The starting design is a 91-residue minibinder that sits against bacterial chloramphenicol acetyltransferase, the enzyme that inactivates the antibiotic chloramphenicol, using two helices and the edge of a sheet.

Target sequence: MPVEIGKTDPSILPGVHIGDGAIIGANSVVGKSIAPYAVAVGNPCREIRKRFDEETISRLLEIRWWDWEEERVFDNLLALSGGRLNDLK

Starting binder sequence: MSFRERLQEEARRIARLLGRERPFVVEAEAADGAEVDEDSPEIRKAMLKAFHAALSAWMSYAKRGERPSSIVVAVRDEDGELILRMRFRLQ

Predicted structure:
Amino acid sequence: MPVEIGKTDPSILPGVHIGDGAIIGANSVVGKSIAPYAVAVGNPCREIRKRFDEETISRLLEIRWWDWEEERVFDNLLALSGGRLNDLK
Amino acid sequence: MSFRERLQEEARRIARLLGRERPFVVEAEAADGAEVDEDSPEIRKAMLKAFHAALSAWMSYAKRGERPSSIVVAVRDEDGELILRMRFRLQ
Repeated sequence: MPVEIGKTDPSILPGVHIGDGAIIGANSVVGKSIAPYAVAVGNPCREIRKRFDEETISRLLEIRWWDWEEERVFDNLLALSGGRLNDLK
Repeated sequence: MSFRERLQEEARRIARLLGRERPFVVEAEAADGAEVDEDSPEIRKAMLKAFHAALSAWMSYAKRGERPSSIVVAVRDEDGELILRMRFRLQ
């Protein structure tokens, strides 16, 4: 389930795929697909960075934390949000 | 307690852990502007993904010395259809 972040909704063109965990900036116009865990902004929307390093992103996608039991997710929210996967409980 | 209240409680816990005076105020609305169906497992997963993304974004803003007044997260399905929006206000 892709996630978009911003103060106002971006415009997303038909046929564009937004990868899991991507962040799209407010007022962006997304005309190209966005990689998982990318941070992308602007008009035209461009990736300006990744949320975490490549190894951390790979591990996040592999562990699929969004499928965990809710209490486990809550117990680990801060570590997950910070990319500190060695701190997971 | 309701799922939104559980998320608000988590926001208060995180504020204490990070030494902030005020927690995020957590708001959510469905695509049509109505209240979200908090009993739906799919909606709960979407809200957790939004919370995770907002917290991650906020930590990144703080690291760069930035203090946005709010972070809005839109969650979409695989087809790009809006499922819900969450607003995380810092006051």

All interfaces described here are computer models, and the effects on binding are predicted by scoring them, not measured.

In the binder's first helix, Phe3, Arg6, Leu7 and Glu10 gather around target Phe74, and Arg6 also pairs with target Glu71. The second helix forms salt bridges from Arg44 and Lys45 to target Glu70 and Asp67, lays Leu48, Phe51, Leu55 and Met59 along a mostly nonpolar stretch of the target, and hydrogen bonds to target Arg51 through His52 and Ser56. In the binder's second strand, Val72, Ala74 and Arg76 make backbone hydrogen bonds with target Gly6, Glu4 and Pro2.

The first design changes binder Ala57 to Leu and Ser60 to Glu, and predicted binding is stronger. Both positions are on the second helix, where the original small side chains hardly reach the target. Leu57 now rests against target Ile23, and Glu60 forms a salt bridge with target Arg49. Nonpolar contact and charge pairing are both plausible sources of the gain, but their shares cannot be separated. Both mutations are carried forward.

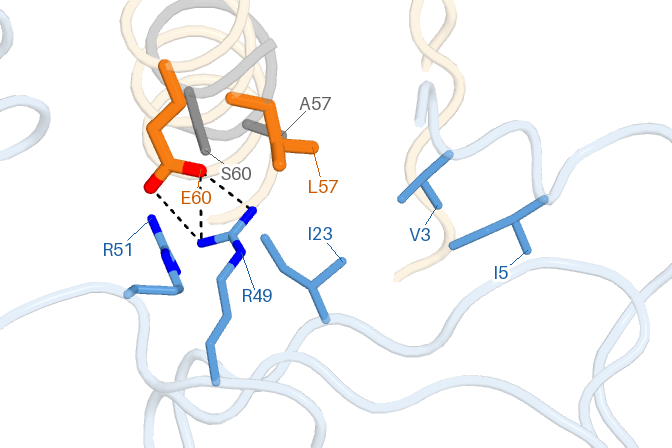
Binder Ala57 to Leu and Ser60 to Glu near target Ile5, Ile23 and Arg49, with old side chains in gray, new ones in orange and target residues in blue. These views use one predicted model apiece and draw its polar contacts as dashes; the text goes by what most predictions agree on, which may be fewer bonds.

Changing binder Leu82 to Gln is predicted to be neutral. This loop position only grazes target Asp9 with either side chain, so the polar amide finds no real partner. Leu82 stays.

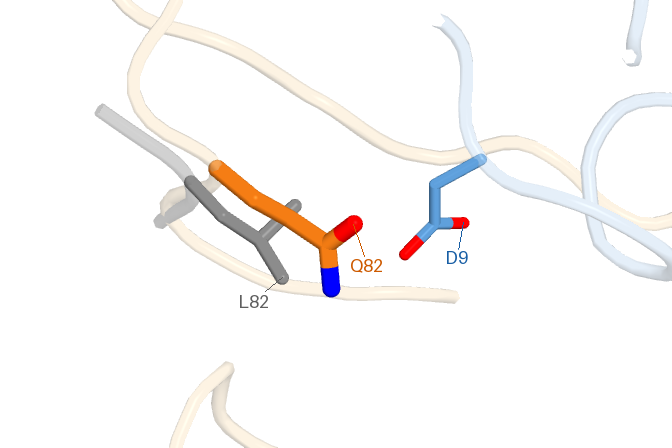
Binder Leu82 to Gln, beside target Asp9.

Binder Glu78 to Leu, also in a loop, scores level with the best design so far. Glutamate brushes target His17, while leucine skims target Val16, His17 and Ile18 without settling against them. Elsewhere, binder Tyr61 loses its contacts with target Pro2 and Val3. The mutation is dropped.

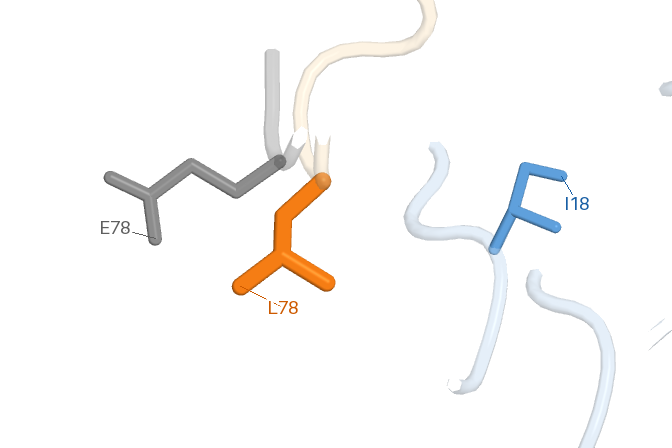
Binder Glu78 to Leu, with target Ile18.

The next design combines binder His52 to Thr with Val72 to Leu, and predicted binding is unchanged. Threonine keeps the contacts with target Trp65 and Ser81 but gives up histidine's hydrogen bonds to target Arg51 and the Leu80 backbone. On the strand, Leu72 lies against target Lys7 and makes a backbone hydrogen bond to target Gly6. The two changes may offset each other, or each may matter little. Neither is kept.

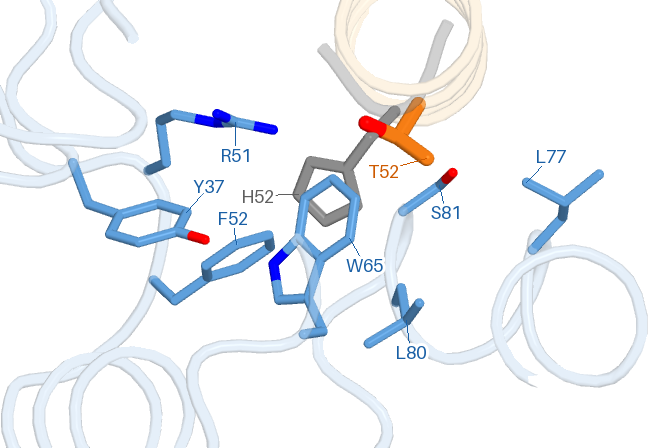
Binder His52 to Thr among target Arg51, Trp65, Leu80 and Ser81.

With binder Phe51 changed to Gln, the predicted effect is neutral. Both side chains lean on target Leu77 from the second helix, which suggests that this contact does not need an aromatic ring. The binder retains Phe51.

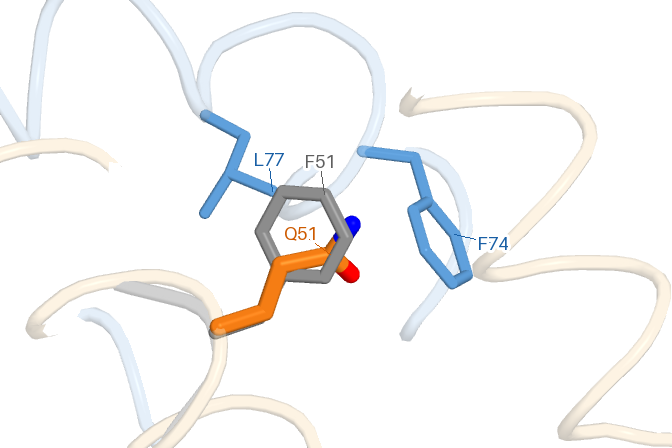
Binder Phe51 to Gln, near target Phe74 and Leu77.

Replacing binder Arg6 with Tyr is predicted to be deleterious. Tyrosine still covers target Phe74 from the first helix, but it has no charge to pair with target Glu71. The lost salt bridge may contribute, as may the fit of a rigid ring here; the model also loses the contact between binder His52 and target Phe52, and those of binder Tyr61. Arg6 remains.

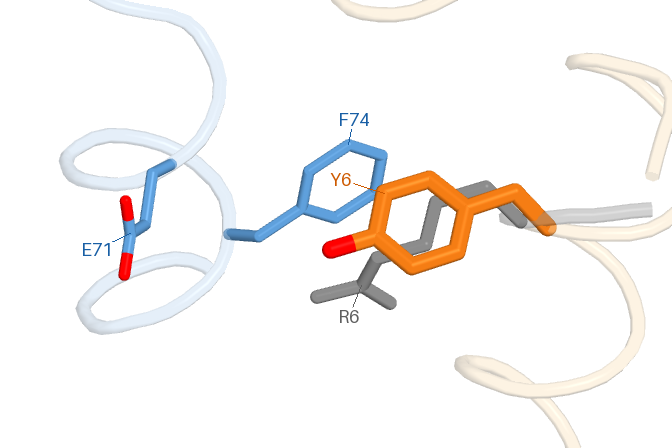
Binder Arg6 to Tyr, facing target Glu71 and Phe74.

Binder Ala53 to Tyr gives weaker predicted binding. Alanine, in the second helix, fits against target Ile23. Tyrosine instead reaches target Gly21 and Arg51, with a hydrogen bond to the Gly21 backbone. Its binder neighbor His52 gains a hydrogen bond to target Ser81 but loses one to target Leu80, along with its contact to target Phe52. The large ring probably disturbs a site suited to a small residue, and Ala53 is retained.

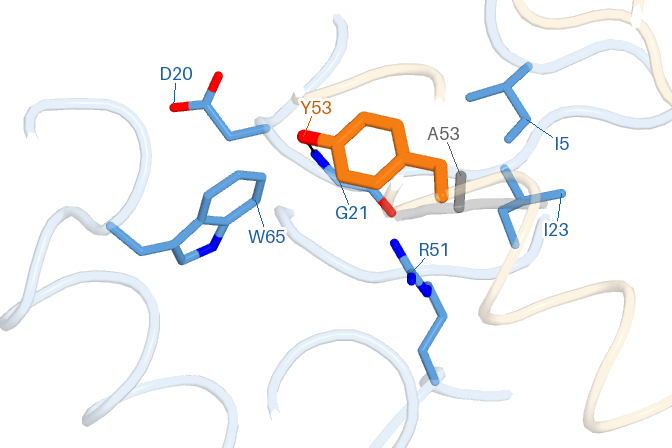
Binder Ala53 to Tyr, with target Gly21, Ile23 and Arg51.

Exchanging binder Arg87 for Lys makes no appreciable difference to the score. The position lies on the third strand, the charge is conserved, and neither side chain has a lasting contact with the target. The mutation is set aside.

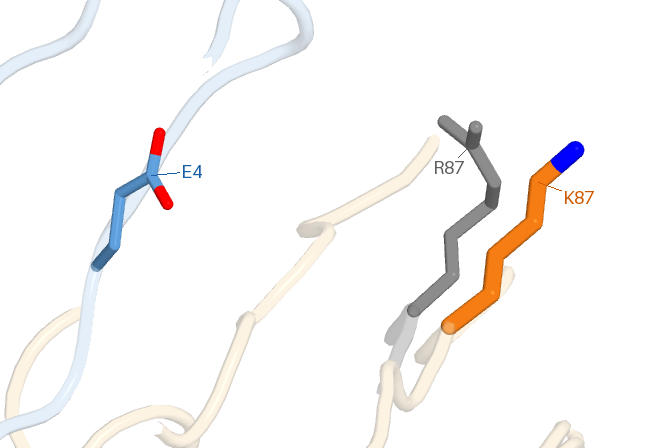
Binder Arg87 to Lys, shown with target Glu4.

Binder Arg6 to Gln and Arg76 to Leu together have a neutral predicted effect. Gln6 loses the salt bridge to target Glu71 and scarcely reaches target Phe74, while Leu76 touches target Ile12 as arginine does. Unless Leu76 compensates, the salt bridge is dispensable, so its loss alone is a doubtful explanation for the tyrosine result at position 6. Both arginines stay.

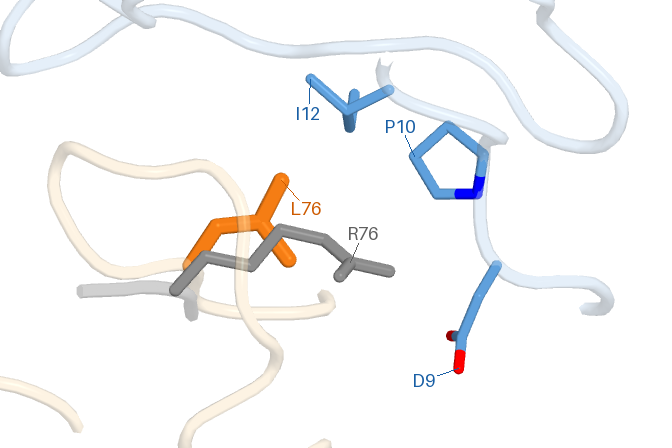
Binder Arg76 to Leu, near target Asp9, Pro10 and Ile12.

When binder Lys49 becomes Met, predicted binding holds steady. Lysine, on the second helix, pairs with target Asp20 and lies against target Trp66. Methionine trades the salt bridge for wider nonpolar contact with target Met1, Trp65 and Trp66. The trade appears to be even and is not adopted.

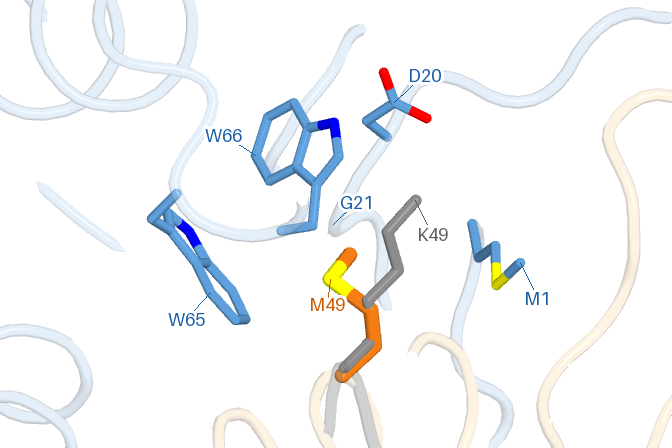
Binder Lys49 to Met among target Met1, Asp20, Trp65 and Trp66.

The design with binder Val72 changed to Pro is superior by the score. Local contacts do not explain this, since valine rests on target Gly6 and proline only lightly touches target Gly6 and Lys7. Farther along the strand, binder Arg76 leaves target Ile12 and forms a salt bridge with target Glu4. Proline restricts the backbone and may help position the strand, though that is an inference. Pro72 joins Leu57 and Glu60 in the best design so far.

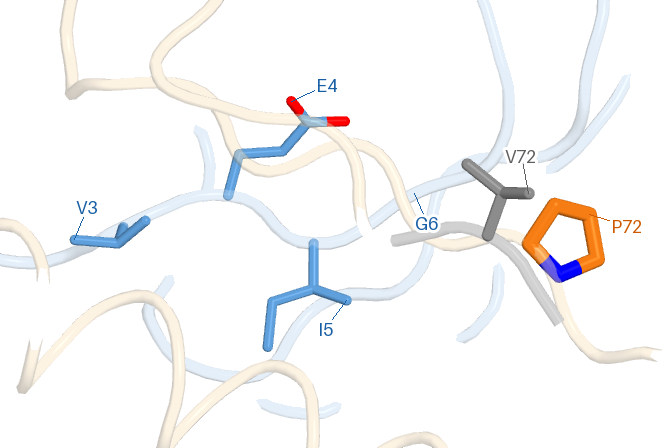
Binder Val72 to Pro, alongside target Val3, Glu4, Ile5 and Gly6.

Binder Leu18 to His, in the first helix, is predicted to be neutral. Either residue contacts target Leu78. Nearby, binder Ile14 gains contact with that leucine and binder Leu55 shifts from it to target Leu77, so the packing seems to rearrange without improving. Leu18 is kept.

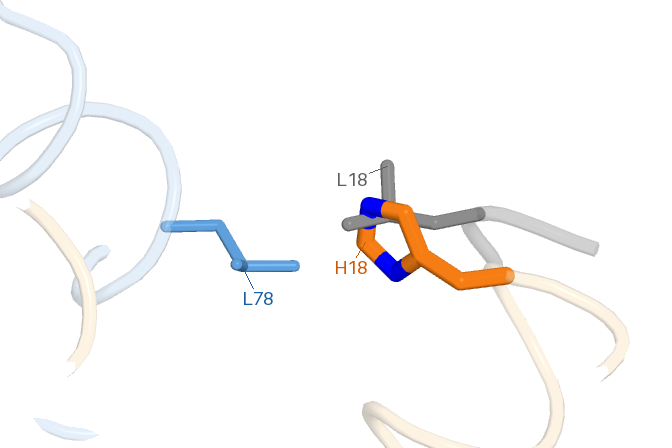
Binder Leu18 to His, next to target Leu78.

Pairing binder Leu18 to Trp with Met59 to Asn leaves the score about where it is. Tryptophan maintains the contact with target Leu78, and binder Ile14 joins in. The shorter, polar Asn59 loses methionine's hold on target Leu78 and Ser81. A gain on one helix could be masking a loss on the other, and neither mutation goes forward.

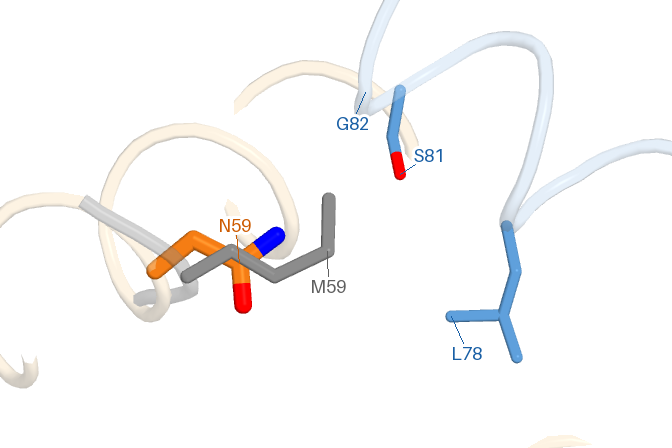
Binder Met59 to Asn, with target Leu78, Ser81 and Gly82.

For binder His52 to Val, the predicted effect is negligible. Valine still fits against target Trp65, Leu80 and Ser81 and keeps the backbone hydrogen bond to Ser81, but its side chain cannot hydrogen bond to target Arg51 or Leu80. Taken with the threonine design, this suggests that histidine's polar contacts bring little net benefit. Valine is not taken up.

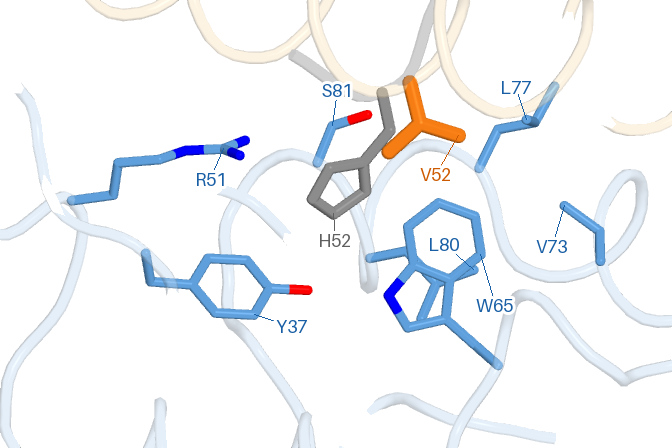
Binder His52 to Val among target Arg51, Trp65, Leu80 and Ser81.

Mutating binder His52 to Asp is predicted to be beneficial. The hydrogen bond to target Arg51 becomes a salt bridge, and aspartate adds a hydrogen bond to target Ser81 while preserving the backbone one. It still touches target Trp65, though no longer target Phe52 or Leu80. Since the designs with uncharged threonine and valine only match histidine, a negative charge beside target Arg51 is the likely advantage. Asp52 is carried forward.

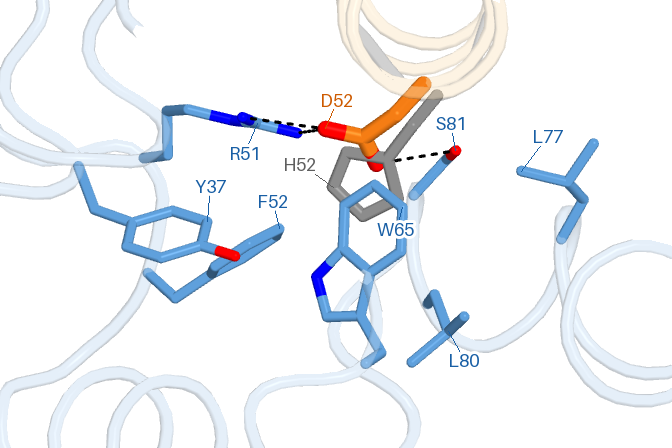
Binder His52 to Asp, with target Arg51, Phe52, Trp65 and Ser81.

Binder Glu78 to Met leaves predicted binding much the same. In the best design so far, this loop glutamate has no persistent target partner, and methionine just reaches target Met1. As with leucine here, a nonpolar side chain seems to find too little surface to cover. Glu78 stays.

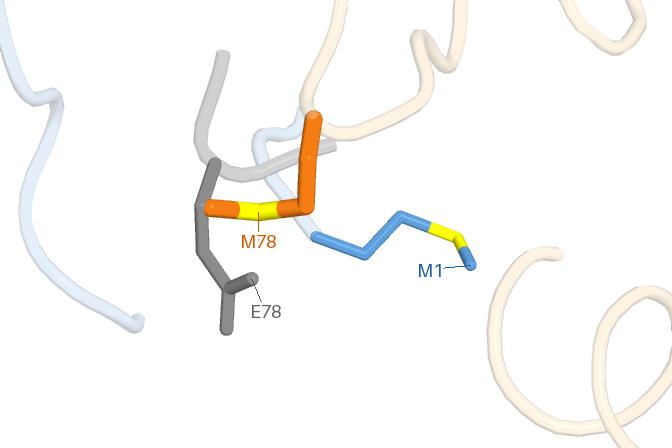
Binder Glu78 to Met, near target Met1.

A design carrying binder Met59 to Leu and Arg67 to Met is equivalent by the score. Leu59 preserves the nonpolar contact with target Leu78 but lets go of target Ser81. Binder position 67, in a loop, does not engage the target with either residue. Neither mutation is retained.

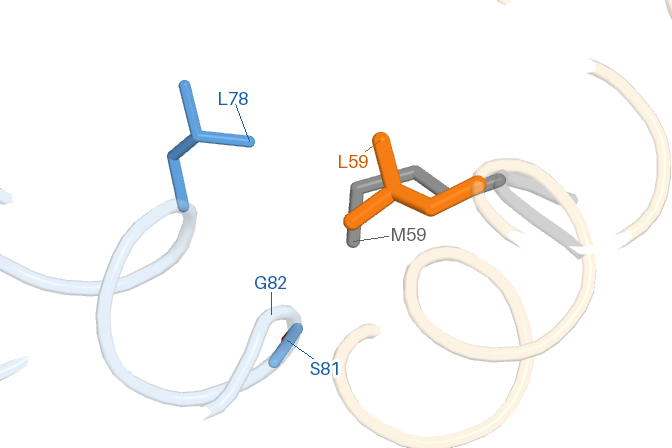
Binder Met59 to Leu, beside target Leu78, Ser81 and Gly82.

Binder Glu10 to Ala, made together with Trp58 to Phe, has a positive predicted effect. Ala10 touches target Phe74 as glutamate does, and position 58 on the second helix has no stable target contact with either ring. The differences appear elsewhere: binder Ile14 and Leu17 now meet target Leu78, and the binder's strand gains a contact with target Glu4 while losing those with target Ile5 and Lys7. Smaller side chains may let the first helix settle closer, and removing a charge beside a nonpolar patch may help, but neither mutation is tested alone. Both are kept.

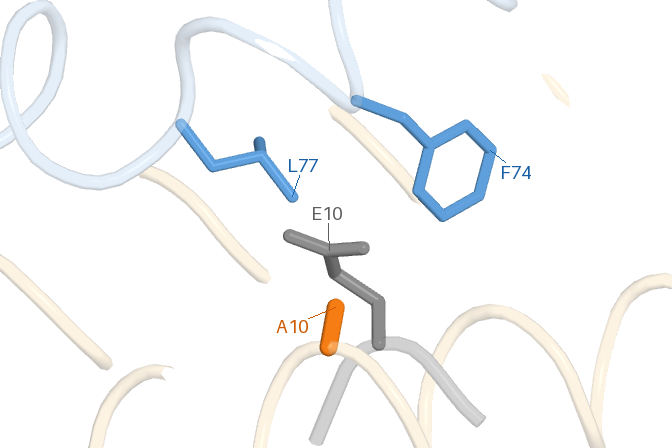
Binder Glu10 to Ala, near target Phe74 and Leu77.

This last design is the best overall, with far stronger predicted binding than the start and a confidently modelled interface. It carries Glu10 to Ala, His52 to Asp, Ala57 to Leu, Trp58 to Phe, Ser60 to Glu and Val72 to Pro.

Final binder sequence: MSFRERLQEAARRIARLLGRERPFVVEAEAADGAEVDEDSPEIRKAMLKAFDAALSLFMEYAKRGERPSSIPVAVRDEDGELILRMRFRLQ

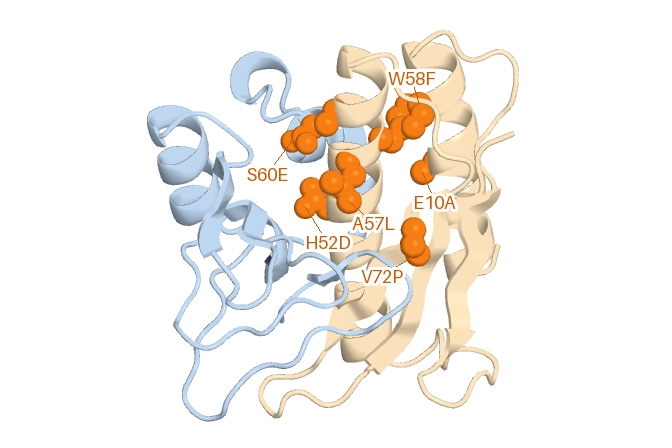
The final complex, with the target in pale blue, the binder in pale orange and the side chains that differ from the start as orange spheres.

Against this target, the predictions favor a binder that covers target Phe74, Leu77 and Leu78 with mostly nonpolar side chains. Binder Phe3, Leu7, Ala10 and Leu48 surround the phenylalanine, and Ile14, Leu17, Leu18, Phe51, Leu55 and Met59 cover the leucines, with some latitude at positions 18, 51 and 59. They also favor acidic residues facing the target's arginines. The clearest case is binder Asp52 opposite target Arg51, while binder Glu60 opposite target Arg49 is supported jointly with Leu57 on target Ile5 and Ile23. Binder Arg44 and Lys45 supply the positive charges for target Glu70 and Asp67, although neither is varied.

Along the target's N-terminal segment, the favored models pair backbone to backbone through binder positions 72, 74 and 76, with proline preferred at 72 and binder Arg76 and Arg85 meeting the acidic patch of target Glu4 and Asp9. The predictions argue against tyrosine at binder position 6, and against it at position 53, where a small residue appears to suit. They show no gain from the substitutions tried at the peripheral binder positions 67, 78, 82 and 87.